# Substitutions in a minibinder against a TACK group aspartyl protease

A loop leucine, surrounded by binder side chains, marked the site where a 91-residue minibinder met its target, an aspartyl protease from the TACK group. All structures and changes in binding described here came from computation, not experiment.

Target sequence (possibly one domain of the protein): MVRCMGFAKAKFKVVGDKGSLEGTAIADTGSLMSVIDEILVDKLGLKYTGRALELTTLSGEEITSNEALINAFEVEGERLVSERVAICKLPNNVKEKLRAMGAHEQVIIGVITLEAAGLTVNPLKGRLEKVGWLTL

Starting binder: GRMTLRELLMEMRRIVREYAREHPGDARRVVGLRVAFARAVQRDSSFNEEVPLEEAREFARSFSELLRAGRIDEAEDALESYRRARARRRQ

Folding the sequences together gives this model.
Amino acid sequence: MVRCMGFAKAKFKVVGDKGSLEGTAIADTGSLMSVIDEILVDKLGLKYTGRALELTTLSGEEITSNEALINAFEVEGERLVSERVAICKLPNNVKEKLRAMGAHEQVIIGVITLEAAGLTVNPLKGRLEKVGWLTL
Amino acid sequence: GRMTLRELLMEMRRIVREYAREHPGDARRVVGLRVAFARAVQRDSSFNEEVPLEEAREFARSFSELLRAGRIDEAEDALESYRRARARRRQ
């Protein structure tokens, strides 16, 4: 099976009712939804929608998560309002991987969020590109 | 056979990326069609929901062929038709 997944670092800002968080996160085209560690829900005032979601890791592991609505999710300066994300307790091995890549260990940017922001990952270069302005 | 909506959305990504590479002026529109479908799935369903394989593949083939022919409005119509047919089955 041929995988067409890629990783790139992206600057982000997550805005909730009680505060915001910004940093650099891994954008993972193998993940449809963006993922935020549950420790941030109360800190930022994120709102659960009431839907449960199942996430599948790159290793095929299923993780139960809950959907939340974020006031604003910025990716490389592109602001998305009312973005839906998956909330879960990220496993420690995932957090260690994110940290080893130099990225925030509590946020993963999914491919739908990235593309809604007008961005994509060039898997050969491992970096972000604007949709429609660069050779992909 | 069956496939998941996740698998269908990833296949659509491959189709849309191929088109966007060859037609950058239309790229945002066609990427937006896939994003809109994904967001509809987020609201009403689950990416792990399984759908009939034959219908999903026929839709994906038709979507790809229409885009390759430059018939973006018709590709959008095909996507909406697939979405409506799926909604009827779920009633």

That leucine, Leu32, lay against the binder's first helix and the loop after its second helix. The second helix ran across the target's helical Ile112, Glu115 and Ala116 toward the strand carrying Arg51. Each variant was made from the template, meaning the best design up to that point, and compared with it.

Variant 1. R14E in the first helix, with Q42F and D44Q in the second, ranked far worse. Binder Gln42 had made a backbone hydrogen bond to target Arg51, whereas Asp44 only grazed that residue and Arg14 had no lasting contact. The variant could not be placed reliably on the target, and no single substitution could be blamed.

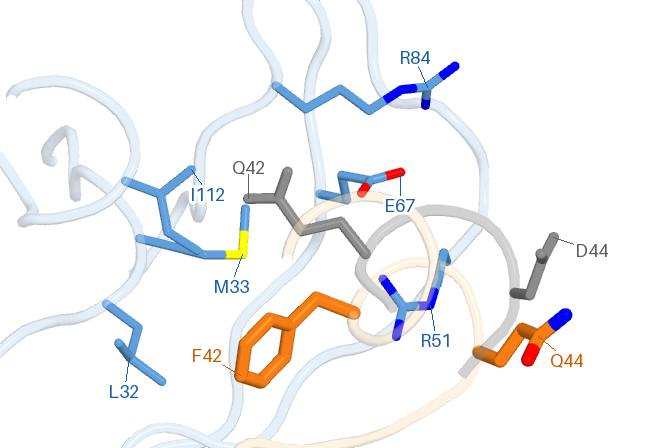
Q42F and D44Q near target Met33, Arg51 and Arg84, with old side chains gray, new ones orange and target residues blue. Dashes in these pictures mark polar contacts in a single prediction; the text follows the consensus of the predictions, so the two can differ.

Variant 2. R6M, in the first helix, was predicted to be severely damaging. Binder Arg6 had rested against target Leu32, and with methionine no dependable binding position emerged. Methionine ordinarily suits a leucine neighbor, so the arginine's charge may have mattered here.

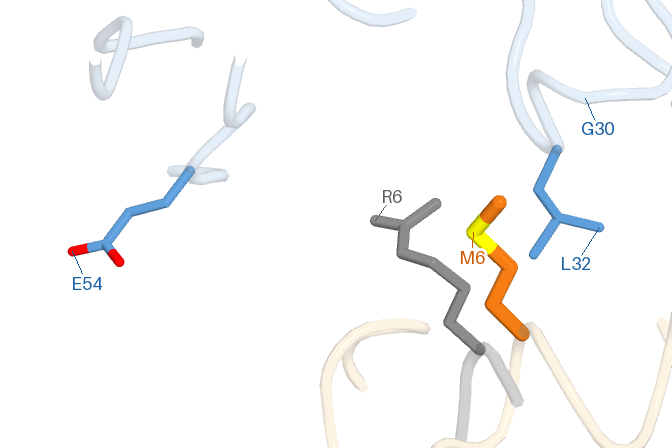
R6M beside target Gly30, Leu32 and Glu54.

Variant 3. R6T ranked far worse, again leaving the binder's placement uncertain. Threonine lacks both the charge and the reach of the arginine that had met target Leu32, and the starting design may have depended on either.

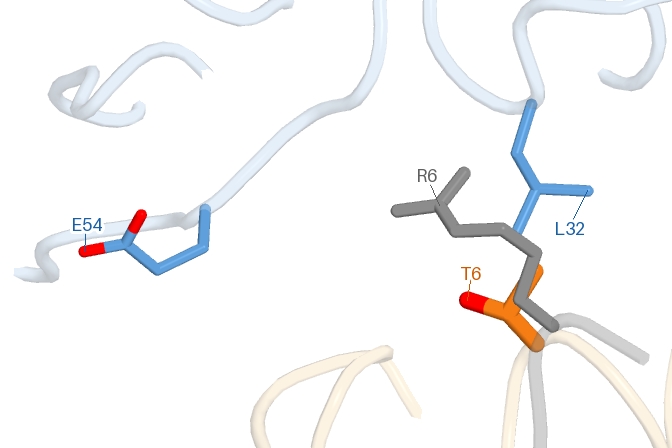
R6T with target Leu32 and Glu54.

Variant 4. The loop substitution S45W was predicted to do great damage. Binder Ser45 had formed a backbone hydrogen bond to target Arg51, and the variant gave no trustworthy complex. A bulky indole may not have fitted where the loop approached the strand.

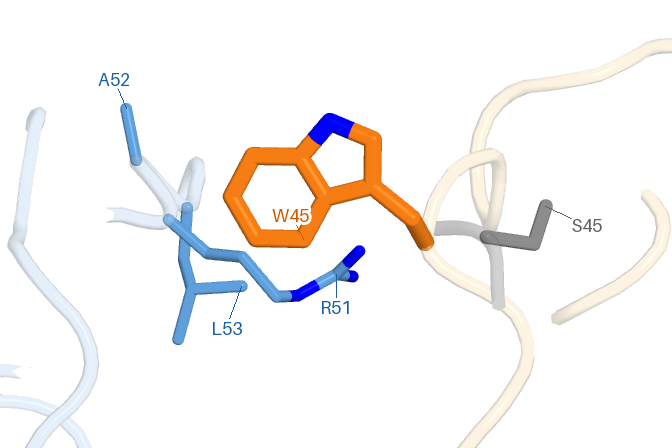
S45W, overlaid on the earlier design's pose, near target Arg51, Ala52 and Leu53.

Variant 5. R6K ranked about the same as the template and was not adopted. Lysine kept the contact with target Leu32, although binder Leu9 lost its own and binder Asn48 lost its hydrogen bond to the backbone of target Glu54. Set beside methionine and threonine, this suggested that the starting design preferred a long, positive side chain here.

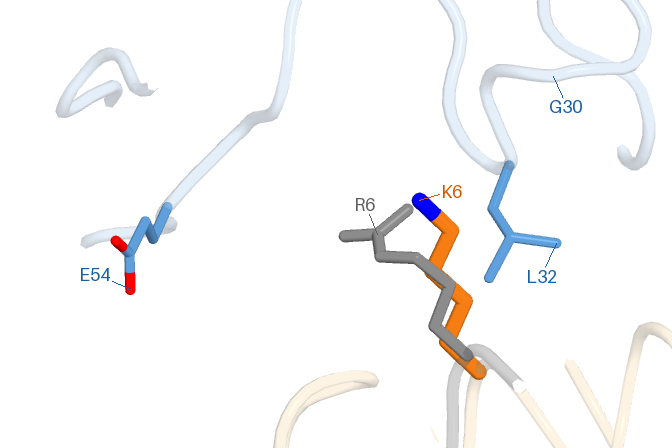
R6K next to target Gly30, Leu32 and Glu54.

Variant 6. With R39Q, in the second helix, the design ranked worse. Binder Arg39 had formed a salt bridge with target Glu83, while the neutral glutamine only brushed Glu83, Ile112 and Ala116. The Asn48 hydrogen bond also disappeared. New packing of binder Gln42 and Arg43 against target Met33 and Arg84, respectively, apparently did not compensate.

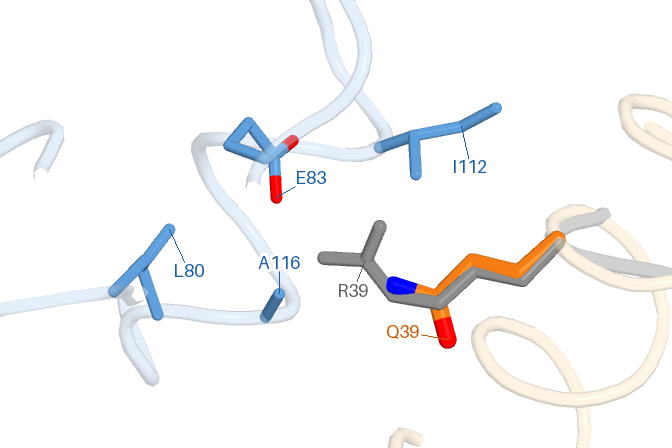
R39Q among target Glu83, Ile112 and Ala116.

Variant 7. R28L, earlier in the second helix, was predicted to be damaging. Arginine and leucine both lay against target Val131, so the contacts did not explain the decline.

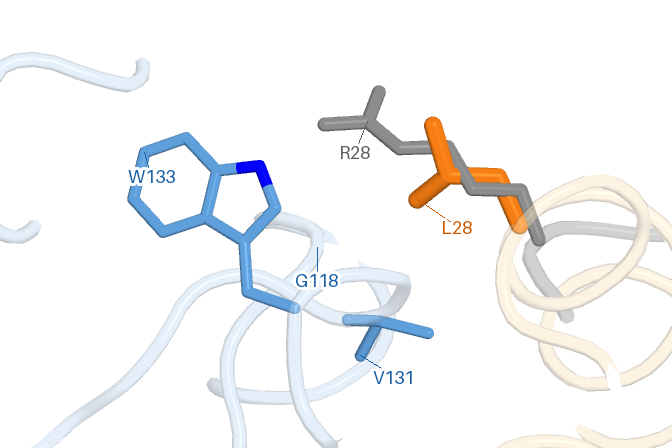
R28L near target Gly118, Val131 and Trp133.

Variant 8. R6T, V31I and R34W together ranked better and became the template. In the second helix, binder Trp34 exchanged the arginine's salt bridge to target Glu115 for packing across Leu32, Ile112 and Glu115, its broad ring linking the target's loop and helix. Binder Arg17 now paired with Glu115, while Met10 reached target Val111 and Phe47 reached target Ile112. Binder Ile31 still touched Glu115 but no longer Val131, and Thr6 met Leu32. The gain belonged to the combination, which accommodated a threonine that had been very damaging alone.

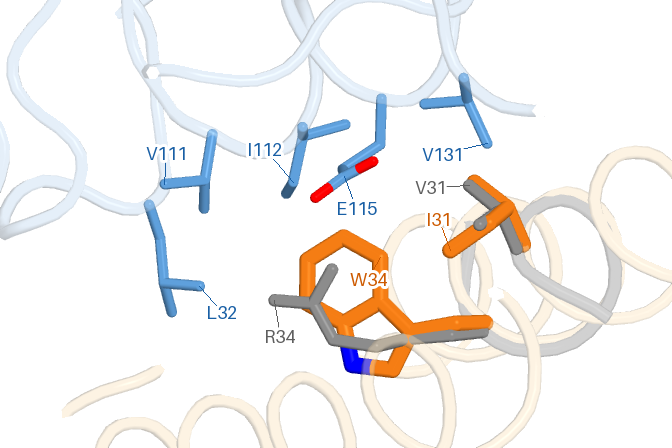
R34W and V31I with target Leu32, Val111, Ile112, Glu115 and Val131.

Variant 9. Q42K ranked far below the new template. Lysine retained the backbone hydrogen bond to target Arg51 and the contact with Met33, and added a salt bridge to Glu67, but gave up packing against Arg84. Binder Arg17 and Asn48 lost hydrogen bonds to target Thr120 and Glu54, and Phe47 parted from target Ile112. The new charge pair seemed a poor return for these losses.

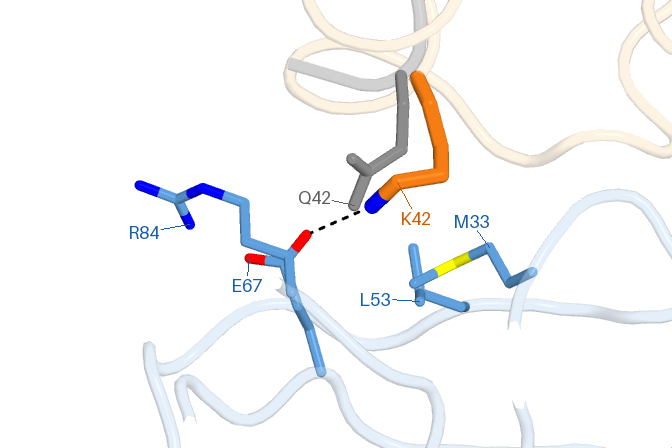
Q42K amid target Met33, Leu53, Glu67 and Arg84.

Variant 10. Combining M10V, I31T and A38I was predicted to be highly damaging, and no reliable complex resulted. Binder Met10 had nestled against target Gly30, Ser31, Leu32 and Val111, with Ile31 on target Glu115 and Ala38 on target Ile112. Lost reach at position 10, added polarity at 31 or crowding at 38 could each have contributed.

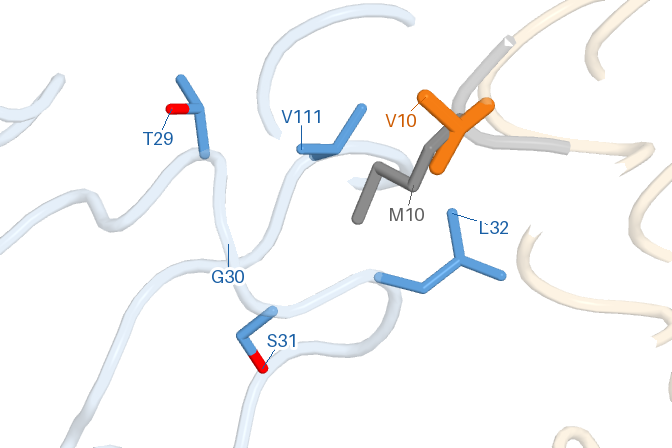
M10V beside target Gly30, Ser31, Leu32 and Val111.

Variant 11. V35S, in the second helix, ranked much worse. Binder Val35 had sat against target Glu115 and Ala116, whereas serine scarcely reached Ala116. The smaller, polar side chain probably left this part of the target helix poorly covered.

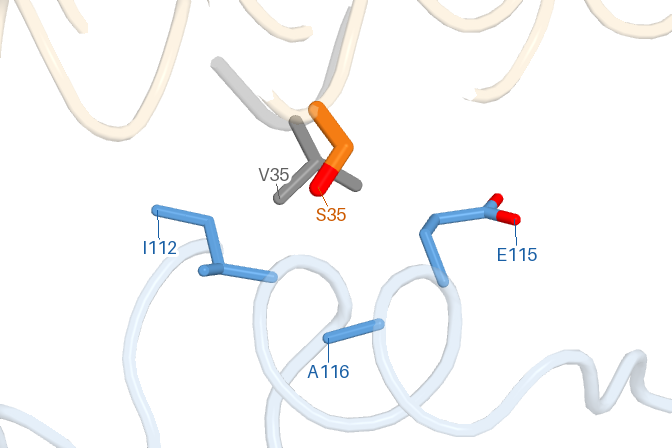
V35S facing target Ile112, Glu115 and Ala116.

Variant 12. In the binder loop, F47V was predicted to be advantageous and was carried forward. Phenylalanine had touched target Leu32, Met33 and Ile112, and valine kept only Leu32. Binder Arg17 also lost its hydrogen bond to target Thr120. However, binder Gln42 gained packing against target Ile112, as did Asn48 against target Leu53, suggesting that the smaller residue let its neighbors settle closer.

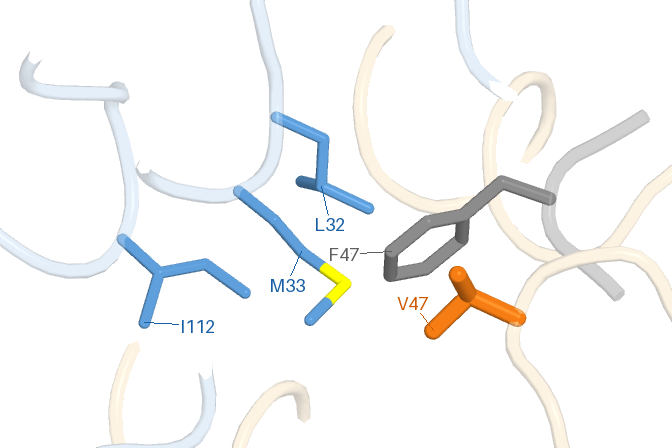
F47V with target Leu32, Met33 and Ile112.

Variant 13. R39K ranked better and joined the template. Lysine preserved the salt bridge to target Glu83 and also lay against Ile112, presumably through its hydrocarbon stem. Together with R39Q, this pointed to a need for positive charge, with lysine the closer fit.

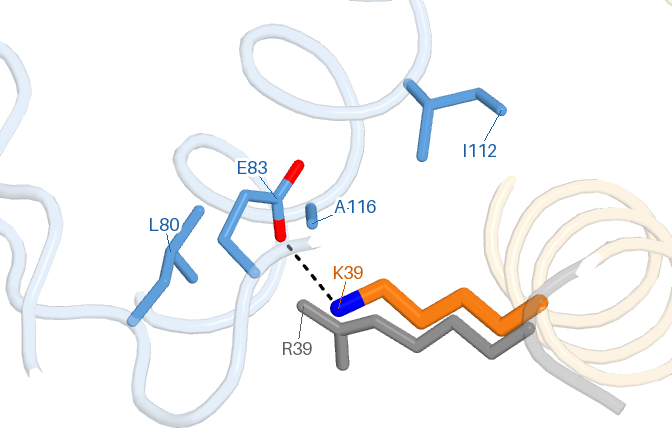
R39K near target Glu83, Ile112 and Ala116.

Variant 14. Heavy damage was predicted for W34V. Binder Trp34 had spanned target Leu32, Val111, Ile112 and Glu115, but valine held no persistent contact. Binder Arg17 lost its salt bridge to Glu115, and Gln42 its packing against target Arg84 and Ile112. This single substitution supported the view that the large ring anchored the surrounding interface.

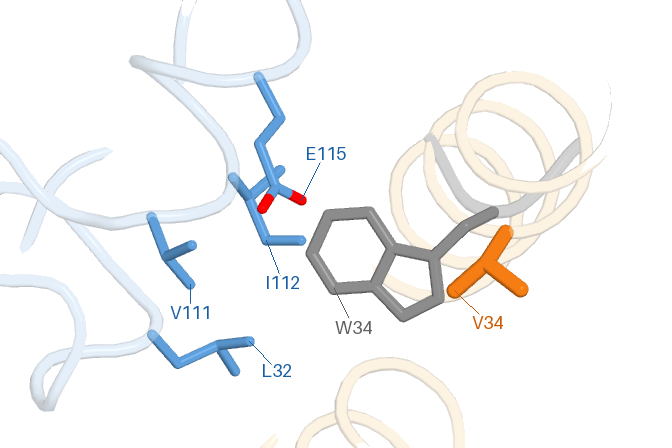
W34V opposite target Leu32, Val111, Ile112 and Glu115.

Variant 15. I31K was predicted to be tolerated, ranking about level with the template, which kept isoleucine. Binder Ile31 had leaned on target Glu115, while lysine merely skimmed Glu115 and Val131 without forming a salt bridge. Close packing at this position appeared dispensable.

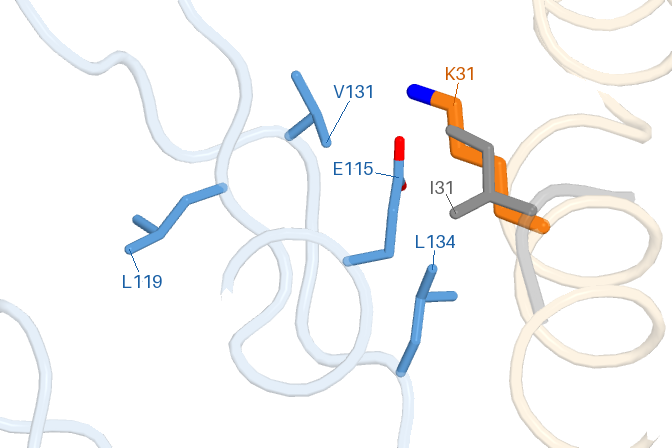
I31K near target Glu115, Leu119 and Val131.

Variant 16. V35I ranked worse. In this template binder Val35 contacted target Glu115, Ala116 and Leu119. Isoleucine lost Leu119, although binder Ile31 gained a contact with target Trp133. Since serine had also fared badly, the position seemed to suit a nonpolar side chain of about valine's size.

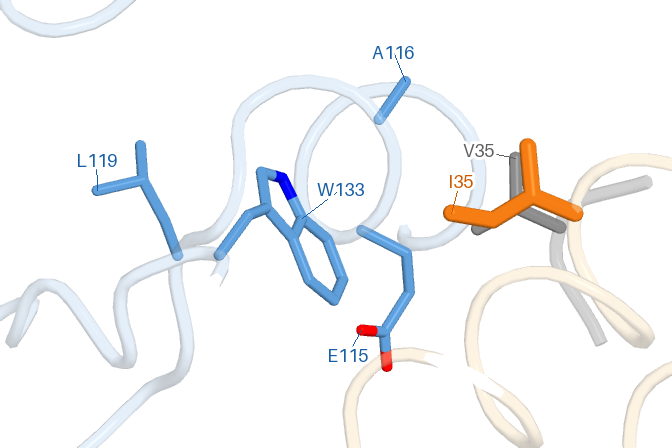
V35I with target Glu115, Ala116, Leu119 and Trp133.

The best design overall was variant 13, carrying R6T, V31I, R34W, R39K and F47V. It ranked far better than the starting binder, and its interface was predicted with confidence.

Final binder: GRMTLTELLMEMRRIVREYAREHPGDARRVIGLWVAFAKAVQRDSSVNEEVPLEEAREFARSFSELLRAGRIDEAEDALESYRRARARRRQ

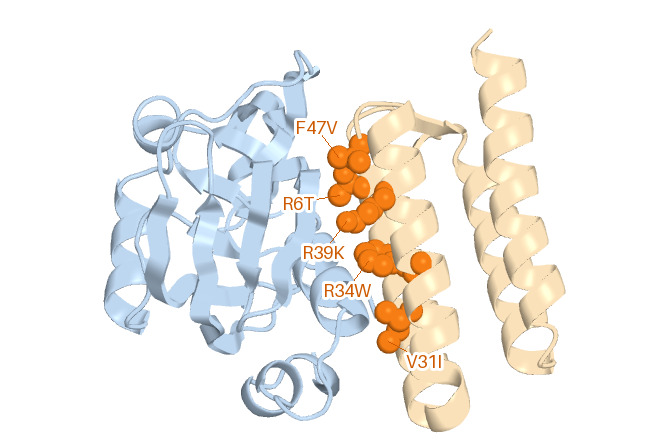
The whole final complex, with the target pale blue, the binder pale orange and side chains that differ from the start as orange spheres.

The predictions favored a binder that covered target Leu32, Val111 and Ile112 with a large aromatic residue at position 34, accompanied in the best design by Met10 and Ala38. Nearby they favored modest nonpolar side chains, with valine at 35 against the target helix and valine at 47 against Leu32. Positive residues bordered this patch: binder Lys39 paired with target Glu83, and Arg13 and Arg17 with target Glu115. Binder Gln42, Arg43, Ser45, Ser46 and Asn48 made hydrogen bonds along the target strand from Arg51 to Glu54.

The predictions disfavored shrinking binder position 34, replacing valine at 35 with serine or isoleucine, removing the charge at 28 or 39, and placing lysine at 42 or tryptophan at 45. Position 31 was more forgiving. Position 6 depended on its surroundings, favoring a long, positive side chain in the starting design and accepting threonine alongside Ile31 and Trp34.